Substitutions in a nanobody designed against PduH

The site on the propanediol utilization protein PduH, from Eubacteriales, posed a mixed chemical problem. Aromatic and charged side chains lay together across helices and strands, so a binder had to cover nonpolar surface while accommodating the charges beside it. All structures and binding effects described here were computed, and none was measured.

Target sequence: MNASQIAMTKPTVHVLCSPDVPEKAFWQLLYGMEEEGIPCETWTKMEGDALSMAWEGAQASRLGVGVGMDGQDAVLHVSKFDFGQPLFRIPVRSAGQVRILGANAARLVKKLPLKPLEGR

Starting nanobody: QVQLQESGGGLVQTGGSLRLSCKASGRTFSDASVAWSRQAPGKQREFVASINWIDGSTYYSGSVKGRFTVSRDNAKETVYLQMNDLKPEDSAVYYCAARVVERRGDEDKLDFYWGRGTQVTVSS

The two are predicted to dock like this:
């Protein structure tokens, strides 16, 4: 993408999901992010775990923030962090916490205080 | 591009019923999941129900299971939410949203389209 195309596209949080992510968890993440007003782009991947996908998303995102979800975990990562040390890792079946994870992804971008999460 | 229009909201008494519609225009639904959510004043938006456009599988939040039914009419490019036994706590703006899959091989991109909402008010 050339410099002109980059200037015309808005940056997004990147969300990568495996196909076995529970339907409710997927939507709860998006609702959390949408209520904070930060756009995301989302993909499904056939391979990878929540940690690796979150890290990959953070590296590819111009906002430096990535979320990865698989059938077990939801992970929020930041491009500046070491691979094995994500900001948050929570059970994907905890739909209320997944919503908060989505909100926190947006709050990182806005530099607002993060909402508390259990299960790092 | 998919454009979504909700309709069917209104005022209803406790115990009553409403049917909401979410009509798509522009590009047709193909490989999509369509979800209903709702937001009451001072509350967070919450998931209500969803339906997979291709295979018809459905998911419901616990608060509406047994009372609400999501369905589709492929010919009309429309998803419905039948709401029965309505309670005052069901009062909210109801939104539909579509998650459409763009096939790209190993990594499929998901595109999202959001409706503008329709008001449901349940009086005691």
């Amino acid at each position: 993408m050339n410099a002109s195309q980059i200037a015309m596209t808005k940056p997004t949080v990147h969300v990568l999901c495996s196909p076995d992510v529970p339907e409710k968890a997927f939507w709860q993440l998006l609702y959390g992010m949408e209520e904070e007003g930060i756009p995301c782009e989302t993909w499904t991947k056939m391979e990878g775990d929540a940690l690796s996908m979150a890290w990959e998303g953070a590296q590819a995102s111009r906002l430096g923030v990535g979320v990865g979800m698989d059938g077990q975990d939801a992970v929020l990562h930041v491009s500046k962090f070491d691979f094995g040390q994500p900001l948050f890792r929570i059970p994907v079946r905890s739909a209320g916490q997944v919503r908060i994870l989505g909100a926190n992804a947006a709050r990182l971008v806005k530099k607002l205080p993060l909402k508390p999460l259990e299960g790092r | 591009q998919v454009q979504l229009q909700e309709s069917g909201g209104g005022l209803v008494q406790t115990g009553g019923s409403l049917r909401l519609s979410c009509k798509a225009s522009g590009r047709t639904f193909s490989d999509a999941s369509v979800a209903w959510s709702r937001q009451a004043p001072g509350k967070q938006r919450e998931f209500v129900a969803s339906i997979n456009w291709i295979d018809g599988s459905t998911y419901y939040s616990g608060s509406v299971k047994g009372r609400f039914t999501v369905s589709r009419d492929n010919a009309k490019e429309t998803v419905y939410l039948q709401m029965n036994d309505l309670k005052p706590e069901d009062s909210a703006v109801y939104y539909c949203a579509a998650r459409v899959v763009e096939r790209r091989g190993d990594e499929d991109k998901l595109d999202f389209y959001w409706g503008r909402g329709t008001q449901v008010t349940v009086s005691s």

Residues were numbered sequentially along each chain, without an antibody scheme. Each mutant was made from and compared with the reference, the best design up to that point.

The first substitution was K to M at position 109 in CDR3, where the lysine lay against target E41 and W43 and formed a salt bridge with E41. A large loss was predicted. The mutant could not be placed reliably on the target, possibly because methionine offered a similar length but no charge.

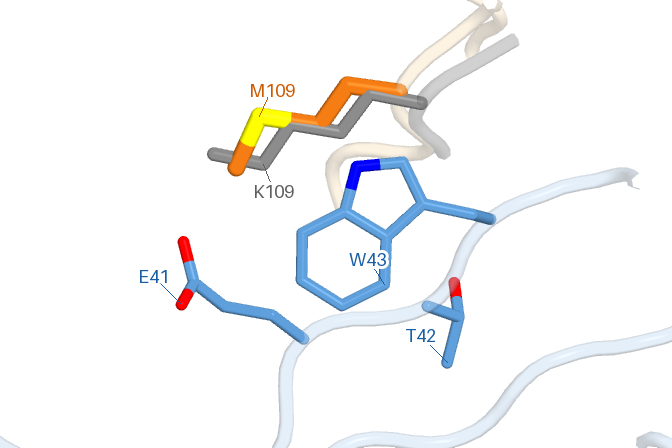
K to M at binder position 109 beside target E41, T42 and W43, with the old side chain gray, the new one orange and target residues blue, as in all close-ups. These views use one predicted model apiece and draw its polar contacts as dashes; the text goes by what most predictions agree on, which may be fewer bonds.

Next came D to V at position 108, a CDR3 residue whose backbone hydrogen-bonded to that of target T44. This mutant ranked far worse and had no dependable pose. Valine could make the same backbone bond, so the contacts did not explain the result.

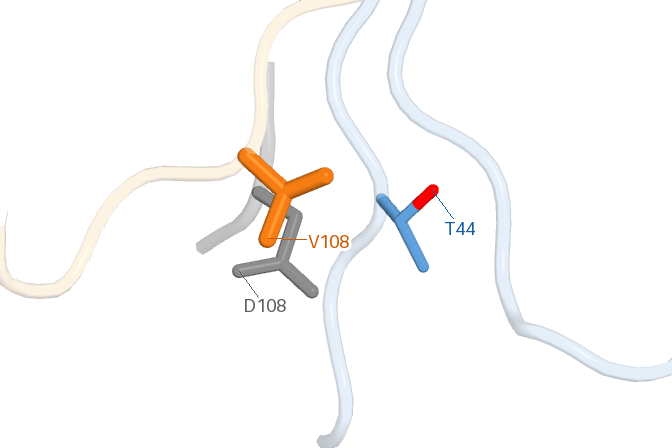
D to V at binder position 108, with target T44.

R to M at position 99 replaced a CDR3 arginine that formed a salt bridge with target E23 and rested against F26 and W27. The change was predicted to be severely damaging, leaving the binding mode uncertain. Methionine lacked both the charge and the flat guanidinium group, which probably suited this acidic, aromatic patch.

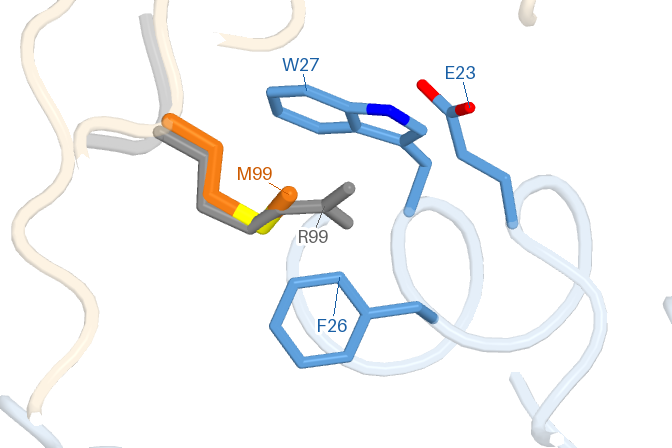
R to M at binder position 99, with target E23, F26 and W27.

L to I at position 110 altered a CDR3 residue that touched target F26 and T42 and shared a backbone hydrogen bond with T42. The modelled interaction became much weaker, and no credible complex emerged. Since these residues are isomers, shape probably mattered more than hydrophobicity.

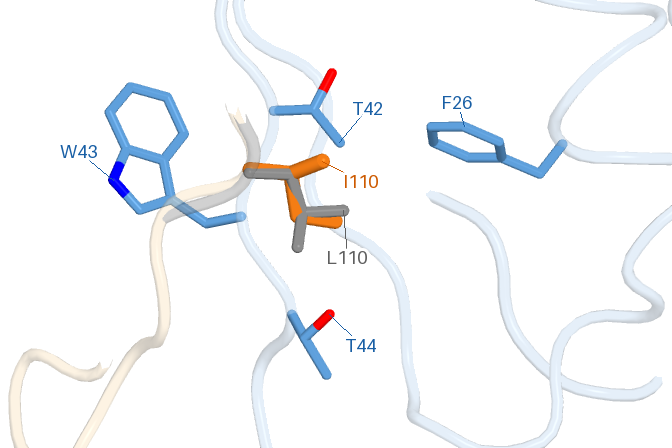
L to I at binder position 110, with target F26, T42, W43 and T44.

In CDR1, S to Y at position 33 replaced a serine hydrogen-bonded to target E23. This was expected to hurt greatly. The pose was unresolved, perhaps because the ring needed more room than was available.

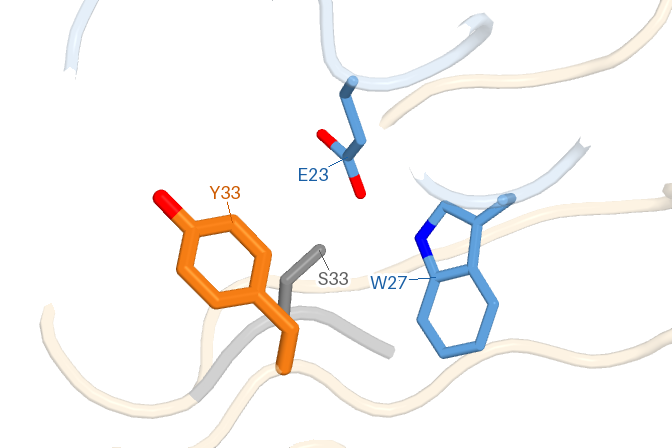
S to Y at binder position 33, with target E23 and W27.

A CDR3 mutant combined A to V at position 97, D to E at position 108 and F to H at position 112. A97 had touched target W27, D108 had bonded to the T44 backbone, and F112 had contacted F26, W27, L30 and T42. It ranked far worse, without a trustworthy pose. A polar histidine may have suited that largely nonpolar patch poorly, but the three effects could not be separated.

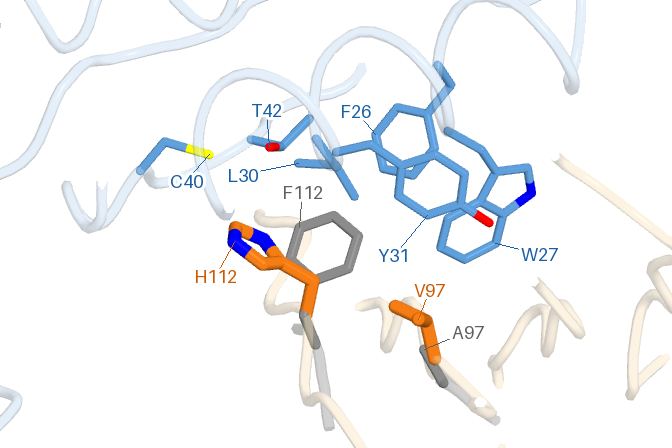
F to H at binder position 112 and A to V at position 97, with target F26, W27, L30, Y31, C40 and T42.

A to V at position 35 enlarged a CDR1 residue lying against target W27. The prediction was a large loss, with no settled placement. The tryptophan probably left little space for extra methyl groups.

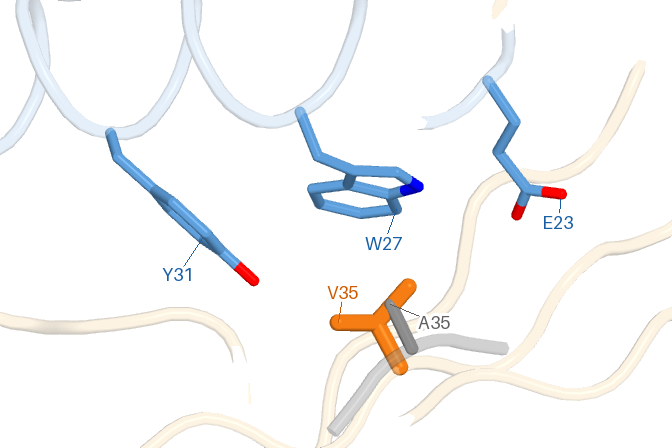
A to V at binder position 35, with target E23, W27 and Y31.

L to V at position 110 shortened the side chain next to target F26 and T42. The mutant ranked far below the reference and could not be docked with confidence. Like isoleucine, valine branches next to the backbone and may have fitted the space differently from leucine.

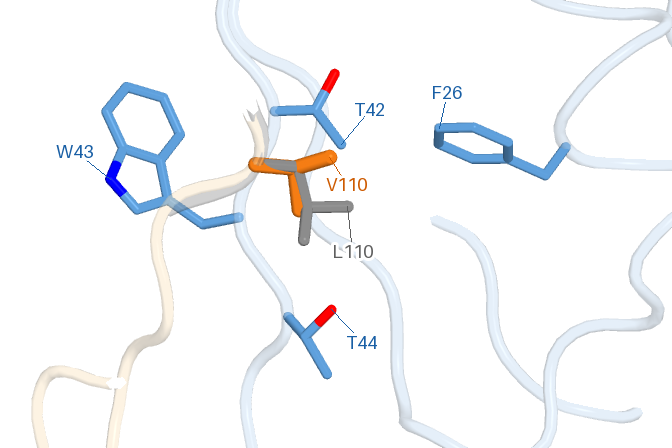
L to V at binder position 110, with target F26, T42, W43 and T44.

A to L at position 35, R to F at position 99 and D to E at position 106 were tested together. A35 had touched target W27, R99 had engaged E23, F26 and W27, and D106 in CDR3 had only grazed T44, K45 and M46. The set was predicted to be highly damaging and gave no reliable pose. Crowding at W27 and removal of the charge facing E23 were both plausible causes.

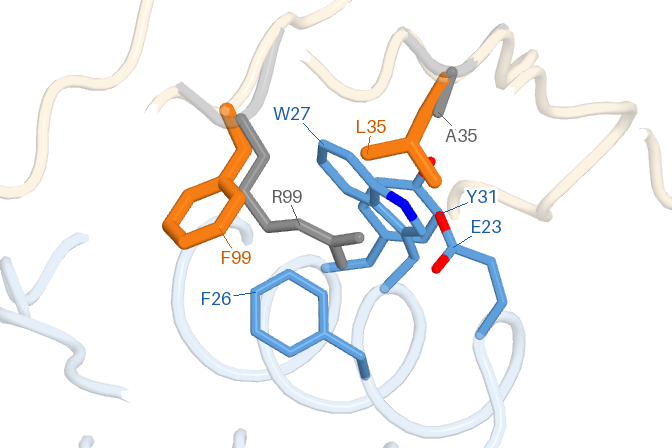
R to F at binder position 99 and A to L at position 35, overlaid on the reference pose with target E23, F26, W27 and Y31.

L to A at position 110 removed most of the side chain that met target F26 and T42. The modelled interaction weakened sharply and its geometry became uncertain. A methyl group probably could not fill the space that leucine occupied.

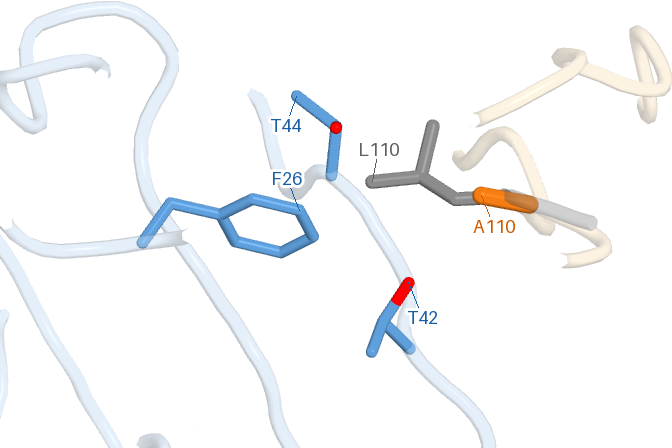
L to A at binder position 110, with target F26, T42 and T44.

Another mutant carried S to T at position 50 and Y to L at position 59, both in CDR2, with D to W at position 108. S50 had hydrogen-bonded to target E23, Y59 had leaned on that glutamate, and D108 had paired with the T44 backbone. A large loss was predicted, and no convincing complex formed. Two separate regions had been disturbed, so no single substitution could be blamed.

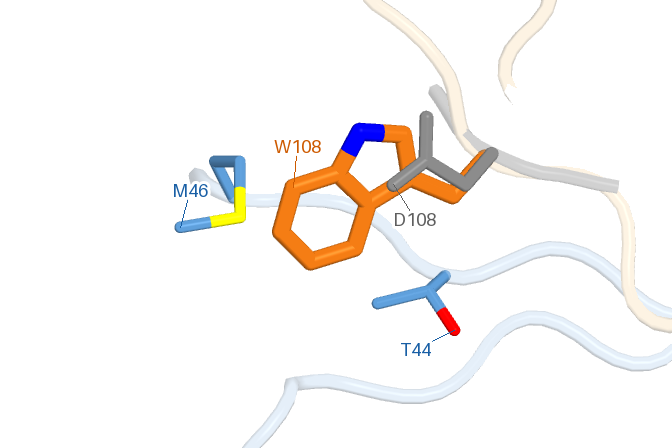
D to W at binder position 108, with target T44 and M46.

L to F at position 110 put a ring in place of the leucine beside target F26 and T42. This was expected to hurt badly, and the pose was undetermined. Smaller, isomeric and larger residues had now all ranked far worse, suggesting a close fit to leucine.

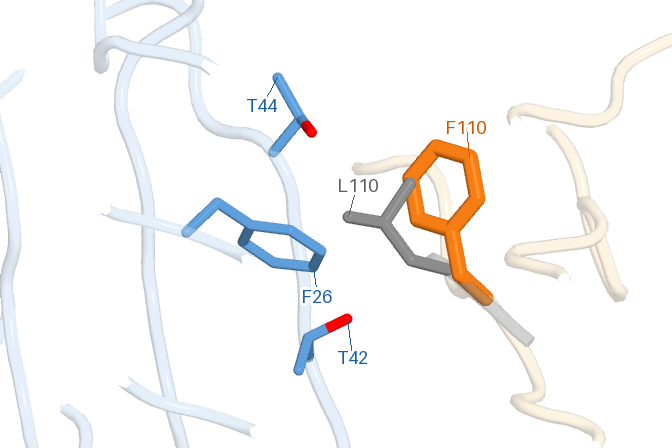
L to F at binder position 110, with target F26, T42 and T44.

R to Y at position 99 again replaced the arginine that met target E23, F26 and W27. The mutant ranked worse. Tyrosine kept the aromatic contacts but lost the salt bridge, and the bonds from binder S33 to target E23 and binder E107 to target K45 also disappeared. A flat ring apparently replaced part of arginine's role, though not its charge.

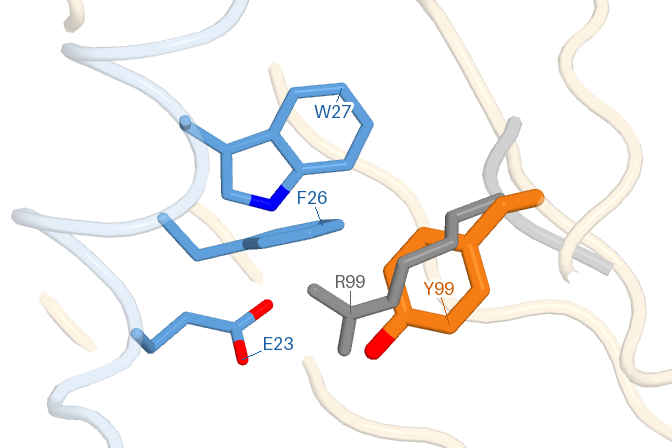
R to Y at binder position 99, with target E23, F26 and W27.

K to R at position 109 retained the positive charge facing target E41, beside W43. The predicted loss was large, with no secure pose. Taken with the methionine mutant, this suggested that the site required lysine's slender shape as well as its charge.

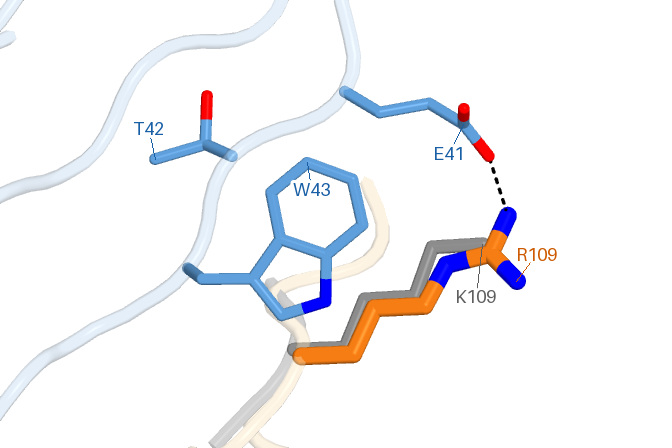
K to R at binder position 109, with target E41, T42 and W43.

S to T at position 33 added a methyl group to the residue hydrogen-bonded to target E23. It was predicted to be advantageous, and the mutant became the reference. Threonine only brushed E23, so the hydrogen bond appeared dispensable, and the contacts did not account for the gain.

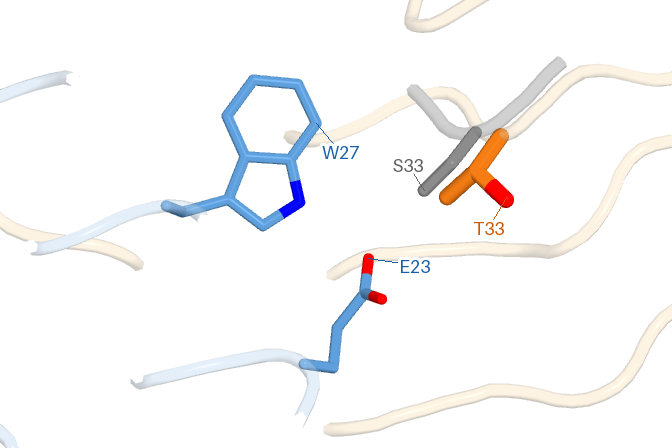
S to T at binder position 33, with target E23 and W27.

I to T at position 54 in CDR2 was combined with V to T at position 101 and E to L at position 107 in CDR3. I54 and V101 had no persistent target contacts, while E107 formed a salt bridge with target K45 but lay near the like charge of E56. The modelled interaction became stronger, and all three were carried into the new reference. L107 lay against target L16, W43 and K45, and neither threonine made steady contact. Nonpolar packing and relief of repulsion may have outweighed the salt bridge, although the leucine was not tested alone.

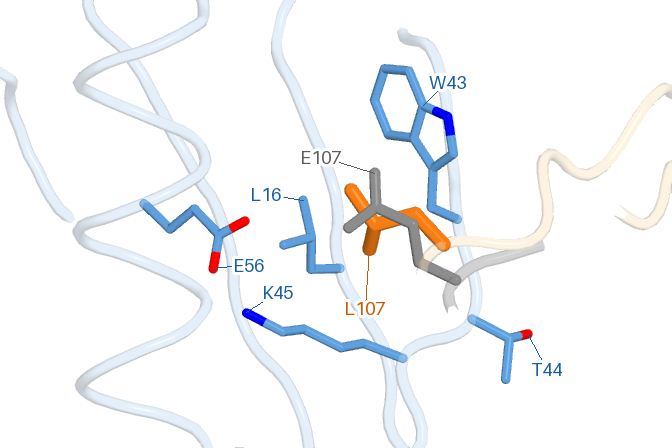
E to L at binder position 107, with target L16, W43, T44, K45 and E56.

R to M at position 99 was then joined with L to E at position 107 and D to K at position 111. R99 had engaged target E23, F26 and W27, L107 had touched L16, W43 and K45, and D111 in CDR3 had no lasting contact. The mutant ranked far worse and lacked a dependable pose. The methionine, already heavily penalized alone, might have sufficed to cause this.

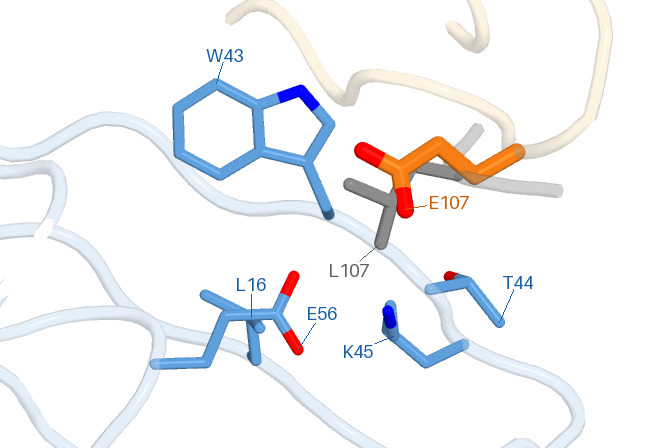
L to E at binder position 107, with target L16, W43, T44, K45 and E56.

F to I at position 112 replaced the ring that contacted target F26, W27, L30 and T42. A gain was predicted, and the mutant became the reference. Isoleucine touched only F26 and L30, but new hydrogen bonds involving the backbone linked binder framework R45 to target E35 and binder D106 to target M46. The smaller hydrophobic residue may have let the nanobody settle closer.

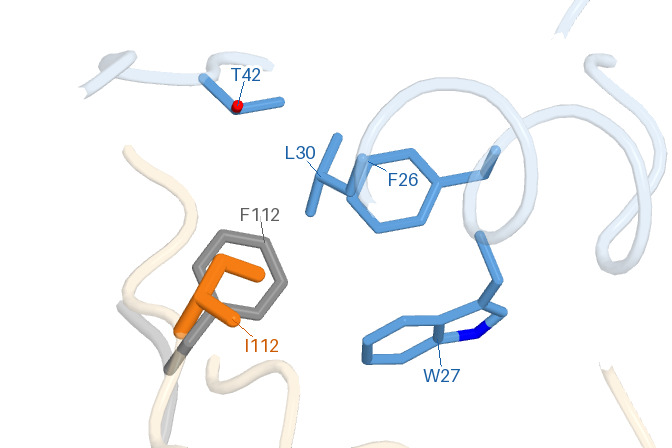
F to I at binder position 112, with target F26, W27, L30 and T42.

That mutant, carrying T33, T54, T101, L107 and I112, was the best overall. It ranked far better than the starting nanobody and had a confidently predicted interface.

Final nanobody: QVQLQESGGGLVQTGGSLRLSCKASGRTFSDATVAWSRQAPGKQREFVASINWTDGSTYYSGSVKGRFTVSRDNAKETVYLQMNDLKPEDSAVYYCAARVTERRGDLDKLDIYWGRGTQVTVSS

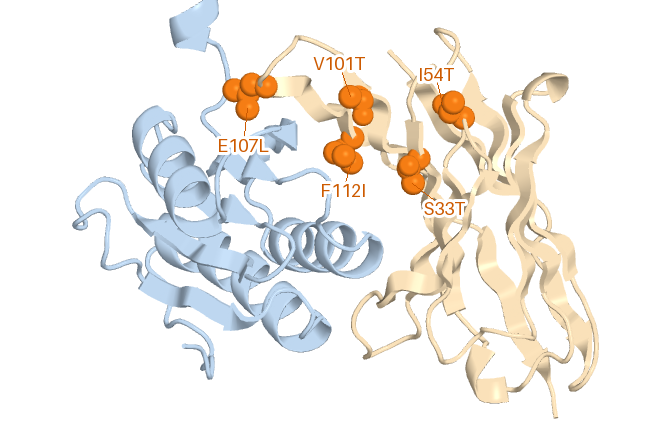
The final complex, with the target pale blue, the binder pale orange and side chains that differ from the start as orange spheres.

Overall, the predictions favored a CDR3 that paired its backbone with target T42, T44 and M46, while binder framework residues S37, R45, F47 and W114 covered the helical face around target W27 and Y31. They favored arginine at binder position 99 for target E23, F26 and W27, lysine at 109 for E41, leucine at 110 against F26 and T42, and aspartate at 108. Alanine at 35 suited target W27, threonine was preferred at 33, and aliphatic residues were favored at 112 and, less certainly, 107. The changes to avoid were added bulk at 35, a large ring at 33, loss of charge at 99 or 109, and even conservative replacements at 109 and 110.